The target was a SiaC family regulatory phosphoprotein domain-containing protein from Persicobacter, possibly a single domain of it.

Target sequence: MRFVGRSIPEDARAFFTKVTDWLKEYLENPAPTTRVIFQLEYMNTSSSKCFVDMLKMLEVVHQDATDVTLVWYYDEEDEDMEDTGEDFKNMFEFPVELRGVDDLLQRPFDL

Starting nanobody, numbered sequentially along the chain: QVQLVESGGGLVQAGGSLRLSCTASGRTLSDFVMAWFRQAPGKEREFLATVNTSGDFMYYMDSVKGRFTISRDKGKNTVYLQMDSLKPEDTAVYYCTAVSIYRKSGRYWGQGTQVTVSS

Backbone model:
Amino acid sequence: MRFVGRSIPEDARAFFTKVTDWLKEYLENPAPTTRVIFQLEYMNTSSSKCFVDMLKMLEVVHQDATDVTLVWYYDEEDEDMEDTGEDFKNMFEFPVELRGVDDLLQRPFDL
Amino acid sequence: QVQLVESGGGLVQAGGSLRLSCTASGRTLSDFVMAWFRQAPGKEREFLATVNTSGDFMYYMDSVKGRFTISRDKGKNTVYLQMDSLKPEDTAVYYCTAVSIYRKSGRYWGQGTQVTVSS
Repeated sequence: MRFVGRSIPEDARAFFTKVTDWLKEYLENPAPTTRVIFQLEYMNTSSSKCFVDMLKMLEVVHQDATDVTLVWYYDEEDEDMEDTGEDFKNMFEFPVELRGVDDLLQRPFDL
Repeated sequence: QVQLVESGGGLVQAGGSLRLSCTASGRTLSDFVMAWFRQAPGKEREFLATVNTSGDFMYYMDSVKGRFTISRDKGKNTVYLQMDSLKPEDTAVYYCTAVSIYRKSGRYWGQGTQVTVSS
């Protein structure tokens, strides 16, 4: 599962519904491991809340329904996204890995 | 900072029903993902069901799917577990847990309530 680019939804309710609908479908038949990949340049407050709600649902089922890991890619020169990644690393019980890169949006990582 | 109290446990015959409640003191649960776990003697704690912050998405382990229902109340300080078609294998201490979407600390646990299902 991968999130790429800028997360600035104008309709937060529609975005939240889209994420939760995906999660409902996925958890009917979850893989033994679930890798969540973030390659975001920016994430506004409303999308941050939506992502955290999804990740907290995954945290609850971590090691029971699926083994969860999060990989947070950020522009190595972007201190704000690095700090946000550090906040995420401290927020969850599943492993969170931070990776600073210089080609953030030039390719998908962890294929 | 959040204290959770489970209630509604007890002794019930197989095939019976119980409704567990989990109530937060001094705070609403609107910003929490809520879940129920259980632990039988000599076994590891087992995840059962969870509900997201808005209450519109629930997930159940297969062992309880169709028999148990997790829900939140309108006041947003209580979460329920309706348990139907109970089996002796459901005998355990039942725990609720609250996971904050804003806090960096771990999850909060209640003290548990005993459920005993007799055959």

All structures and binding outcomes here were computed, and none was measured.

Round 1 made the binder edits A35N in CDR1, N52F in CDR2 and R107K in CDR3. A35 had grazed target V60, N52 had packed on target M57, and R107 had formed a salt bridge with target E93. The set was predicted to be very harmful, so the starting design stayed as the reference. No reliable pose emerged, leaving the cause open, though phenylalanine may have been too bulky beside target M57.

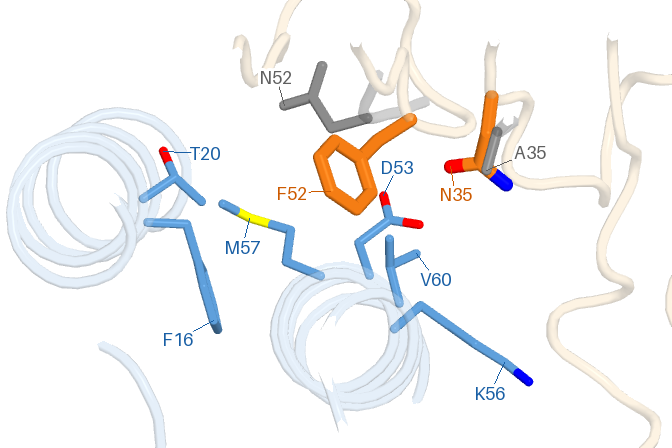
Binder edits N52F and A35N near target D53, M57 and V60, with old side chains gray, new ones orange and target residues blue. Here and below, any dashes link polar atoms that lie close in one sampled model; the description keeps to bonds found in a majority of the models.

Round 2 combined Y59K in CDR2 with Y102V and R103P in CDR3. Y59 had rested on target L27, V61 and A65, Y102 had no lasting contact, and R103 had brushed target K56 and M91. The prediction was again one of severe harm, and the edits were dropped. The complex could not be modelled with confidence. Lysine may have been a poor substitute for a ring on that nonpolar patch, and proline may have distorted the loop.

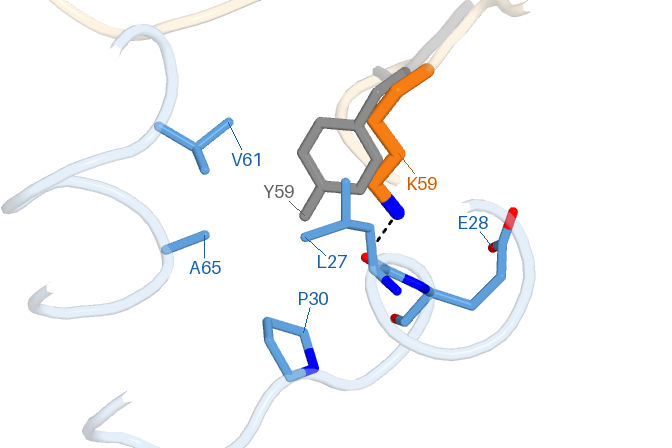
Binder edit Y59K with target L27, V61 and A65.

In round 3 the edits were N52H, D56P and R103M. N52 had lain against target M57, the backbone of D56 had hydrogen-bonded to target K24, and R103 had only skimmed target K56 and M91. Predicted to be very harmful, this set was discarded too. It gave no trustworthy pose, but proline restricts the backbone and could have reshaped CDR2.

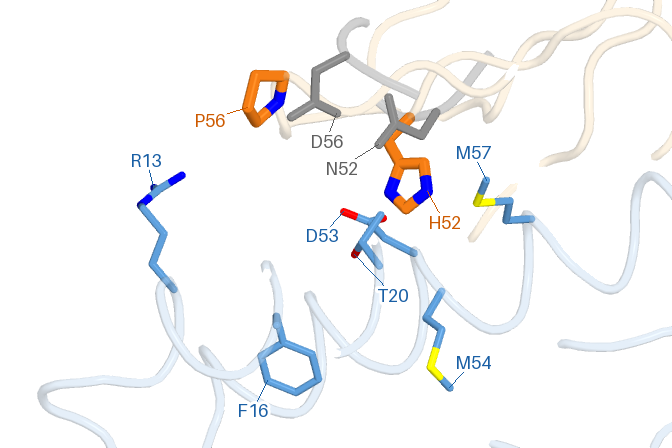
Binder edits N52H and D56P with target T20, D53 and M57.

Round 4 tried D56I, F57W and Y102F. D56 had made its backbone bond to target K24, F57 had packed on target L23, K24, L27 and M57, and Y102 had no regular partner. The combination was predicted to be harmful and was not kept. The binder's placement was uncertain, although tryptophan may have needed more room than the helical surface offered.

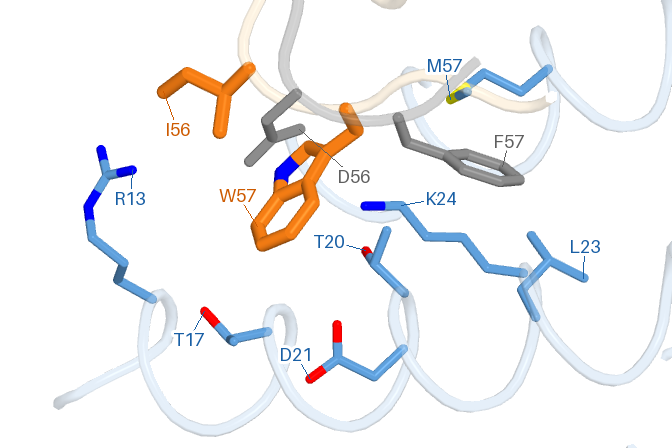
Binder edits F57W and D56I with target T20, L23, K24 and M57.

Round 5 introduced T53H, V99Y and R107Y. T53 had hydrogen-bonded to target D53 through both backbone and side chain, V99 had packed on target K56 and V60, and R107 had paired with target E93. These edits were predicted to do great harm, and the reference stood. No dependable pose was found. Placing rings at all three sites could have crowded the interface, and the tyrosine at 107 also removed a positive charge.

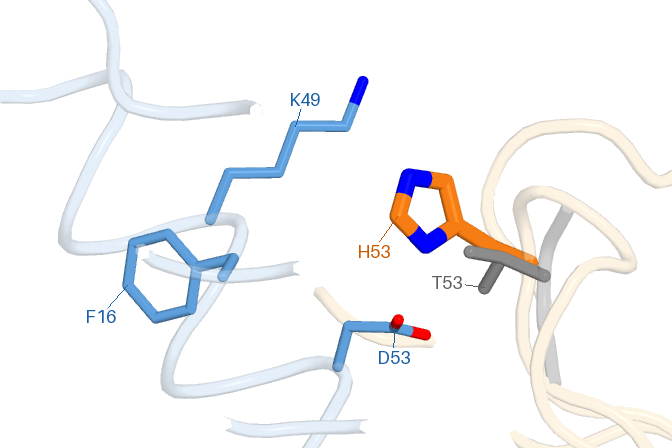
Binder edit T53H with target F16, K49 and D53.

N52S, M58A and R107K made up round 6. N52 had touched target M57, M58 had no steady contact, and R107 had bridged to target E93. The variant was set aside because its edits were predicted to be harmful. S52 only grazed target D53 and M57, while A58 still had no partner. K107 packed on target V60, hydrogen-bonded to its backbone and formed a salt bridge with target D64. The basic residue had thus found another acid, and the thinner packing at 52 was one possible cost.

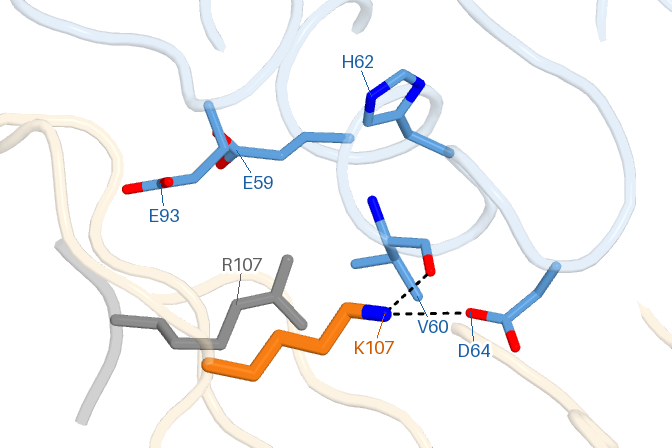
Binder edit R107K with target V60, D64 and E93.

Round 7 brought V51W, S100Y and K104V. V51 had made marginal contact with target M57, the backbone of S100 had bonded to target K56, and K104 had packed on target N90. Together they were predicted to be highly harmful, and none was retained. No credible pose was available to explain this, though two large aromatics may have disturbed the loops, and valine lacked the reach of lysine.

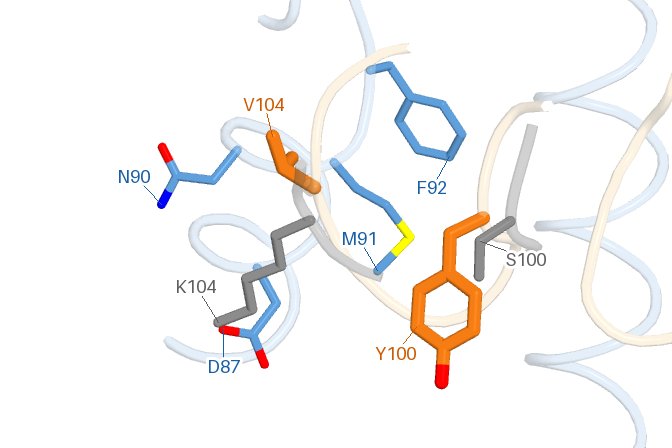
Binder edits K104V and S100Y, laid onto the reference pose, with target D87, N90, M91 and F92.

The edits of round 8 were L29F in CDR1, N52S and K104S. L29 had no consistent contact, N52 had packed on target M57, and K104 on target N90. Serious harm was predicted, so the reference did not change. The pose was again unresolved. As in round 7, a long side chain at 104 had been shortened, which hinted that its reach mattered.

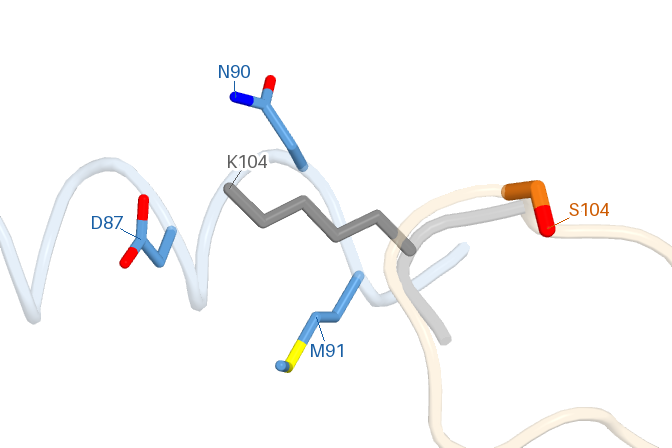
Binder edit K104S with target D87, N90 and M91.

Round 9 joined M58T, S100D and I101H. M58 had no stable partner, S100 had bonded to target K56 through its backbone, and I101 had packed on that same lysine. The set was predicted to be helpful, and all three edits entered the new reference. T58 brushed target K24, D100 kept the backbone bond, and H101 packed on target V52 and D53.

The binder's framework also gained contacts: F37 met target V60 and D64, and R45 formed a salt bridge with D64. Meanwhile binder F47 left target D64, T50 lost its packing on target V60, and T53 lost a hydrogen bond to target D53. An acid near the target lysine and a polar ring near the target aspartate may have favored this adjusted seating, but no single edit could be credited.

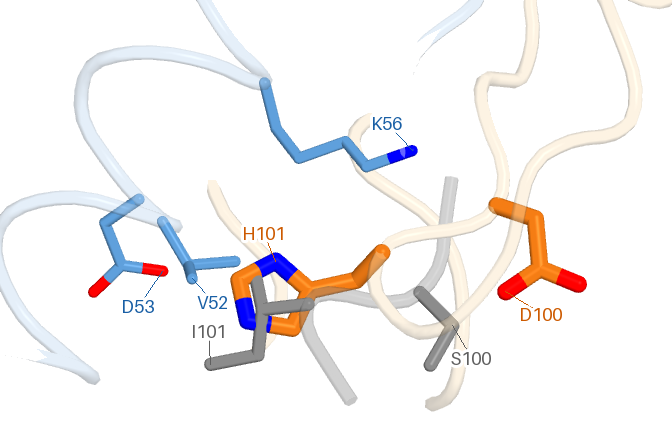
Binder edits I101H and S100D with target V52, D53 and K56.

Round 10 tested N52S, Y59L and G106L. In the reference, N52 had packed on target M57, Y59 had lain on target K24 and L27 and hydrogen-bonded to target E28, and the backbone of G106 had bonded to target E93. The edits were predicted to be harmful and went no further. S52 packed on target D53, L59 covered target L23, K24, L27 and M57, and L106 had no steady contact. Binder V33, A35 and T53 gained contacts, but F37 and R45 let go of target D64, and V99 of target E59. Losing the holds on target D64 and E93 probably outweighed the gains.

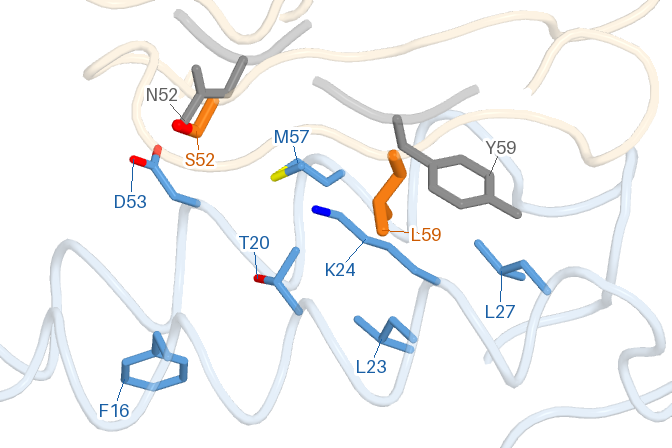
Binder edits Y59L and N52S with target L23, K24, L27, D53 and M57.

For round 11 the edits were T50L, F57Y and S105R. T50 had grazed target V60, F57 had packed on target F16, T20, K24 and M57, and the backbone of S105 had bonded to target E93. This set was predicted to be very harmful and was rejected. L50 reached target M57, while Y57 lost that contact and kept the others. R105 packed on target F92 and E93 and bonded to the F92 backbone, but binder G106 lost its bond to E93. Binder R107 switched its hydrogen bond from the backbone of target H62 to that of E59. The long arginine at 105 may have displaced its CDR3 neighbors.

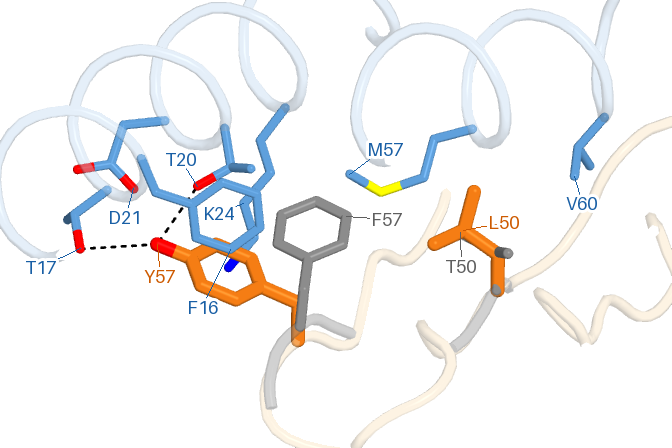
Binder edits F57Y and T50L with target F16, T20, K24, M57 and V60.

Round 12 made F57L, Y59F and R103L. F57 had covered target F16, T20, K24 and M57, Y59 had touched target K24 and L27 and bonded to E28, and the backbone of R103 had bonded to target K56. The prediction was that these edits were helpful, and the variant became the reference. L57 packed on target T20 and M57, F59 spread across target L23, K24, L27 and M57, and binder M61 reached target P30. L103 preserved the backbone bond. A smaller residue at 57 may have let the ring at 59 settle in, and removing a positive charge near target K56 could also have helped.

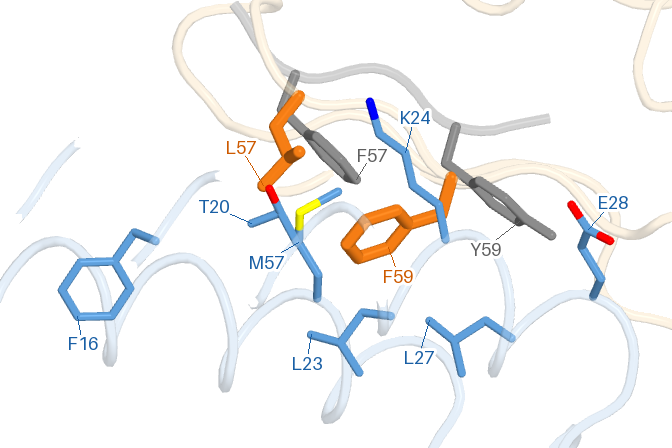
Binder edits Y59F and F57L with target T20, L23, K24, L27 and M57.

Round 13 altered CDR3 with Y102H, L103P and S105K. Y102 had skimmed target M91, L103 had made the backbone bond to target K56, and S105 had brushed target E93. Predicted to be severely harmful, the edits were abandoned. H102 grazed target K56, and P103 made only faint contact with target N90 and M91. K105 packed along target N90 through E93 and bonded to the F92 backbone. Binder K104 lost target N90, V99 lost target E59, and M61 lost target P30. Proline had broken the bond to target K56, perhaps by bending the loop, and the new lysine seemed to have taken the place of K104.

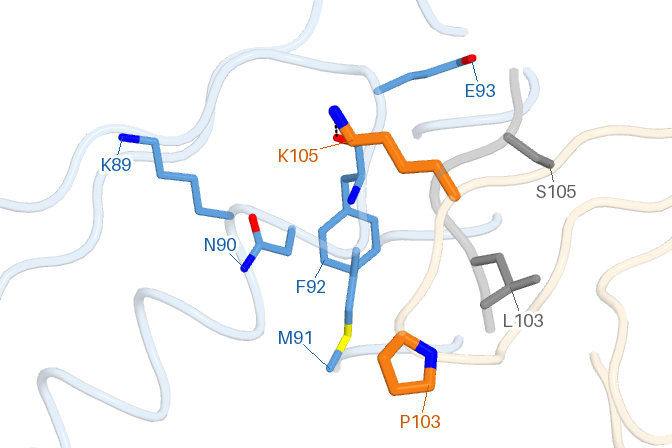
Binder edits S105K and L103P with target N90, M91, F92 and E93.

Round 14 grouped N52S, H101K and S105A. N52 had packed on target M57, H101 on target V52 and D53, and S105 had lightly touched target E93. They were predicted to be very harmful, leaving the reference in place. S52 and A105 kept their predecessors' contacts, but K101 retained only target V52. Binder G106 lost its bond to target E93, and M61 left target P30. Despite its complementary charge, lysine did not engage target D53, which suggested that the shape of histidine suited the site better.

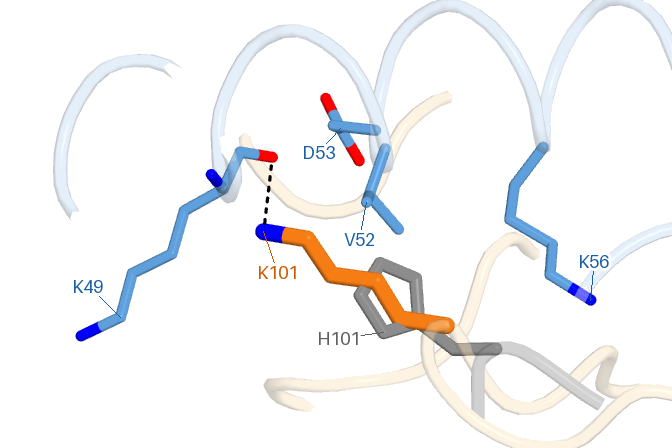
Binder edit H101K with target K49, V52, D53 and K56.

In round 15 came A35L, L57S and L103I. A35 had grazed target V60, L57 had packed on target T20 and M57, and the backbone of L103 had bonded to target K56. The predicted effect was strongly harmful, and nothing was carried forward. With no reliable pose, the cause stayed unclear. Leucine may have overfilled position 35, or serine may have been too short at 57.

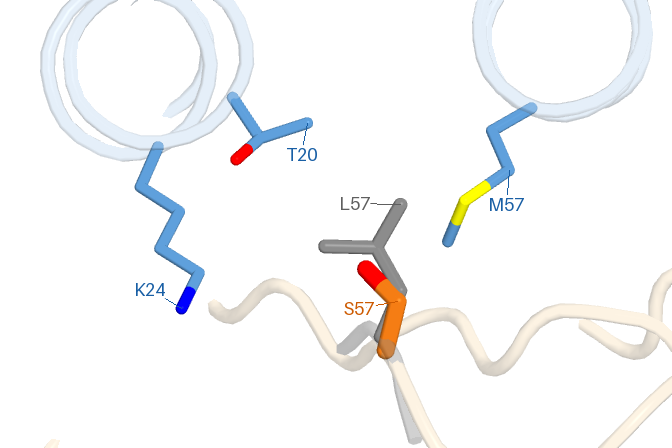
Binder edit L57S, laid onto the reference pose, with target T20, K24 and M57.

Round 16 applied T50I, L57N and F59Y. T50 had packed on target M57, L57 on target T20 and M57, and F59 on target L23, K24, L27 and M57. These edits were predicted to be helpful and were all kept. I50 packed on target V60, N57 on target T20 and K24, and the restored Y59 held the same contacts as phenylalanine. Binder H101 gained a hydrogen bond to target D53, while N52 left target M57 and M61 left target P30. Isoleucine plausibly offered a good nonpolar match for the target valine, and asparagine kept roughly the size of leucine while suiting more polar neighbors.

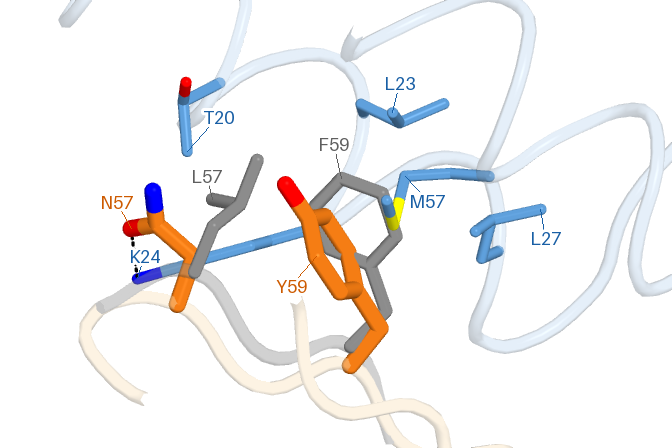
Binder edits F59Y and L57N with target T20, L23, K24, L27 and M57.

The round 16 design was the best overall and was predicted to bind far better than the start. It carried T50I, F57N, M58T, S100D, I101H and R103L, and its interface was modelled with confidence.

Final sequence: QVQLVESGGGLVQAGGSLRLSCTASGRTLSDFVMAWFRQAPGKEREFLAIVNTSGDNTYYMDSVKGRFTISRDKGKNTVYLQMDSLKPEDTAVYYCTAVDHYLKSGRYWGQGTQVTVSS

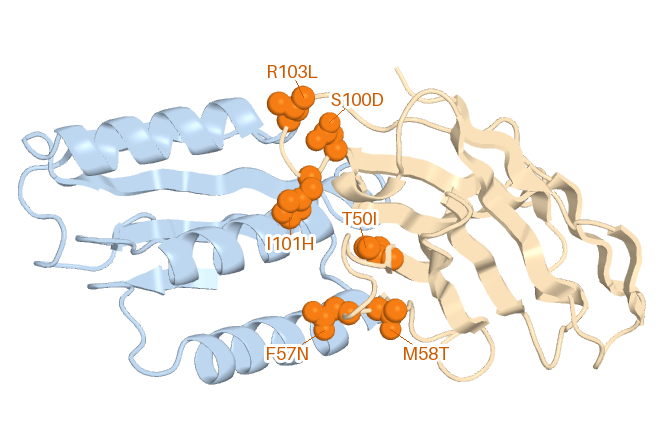
The final complex, with the target pale blue, the binder pale orange and side chains that differ from the start as orange spheres.

The predictions favored nonpolar cover for the target's helical patch of L23, L27, M57, V60 and V61. Binder V33, F37, F47, I50 and V99 supplied it, together with an aromatic ring at 59, either tyrosine or phenylalanine. Beside that ring, a medium-sized leucine or asparagine at binder position 57 was favored against target T20.

Around this patch, the predictions favored polar partners: binder H101 for target D53, R45 and R107 for target D64, and D62 and K65 for target E28. They also favored a CDR3 shape that let the backbone at 100 and 103 bond to target K56, and that of G106 to target E93, with the long K104 lying along target N90 through E93.

The choices to avoid were those seen only in unfavorable predictions: proline at binder positions 56 or 103, tryptophan, tyrosine or serine at 57, larger residues at 35, shorter ones at 104, long basic ones at 105, and the replacements tried for N52, H101 and G106. Since every round changed several residues, each of these preferences remained an inference from combined edits.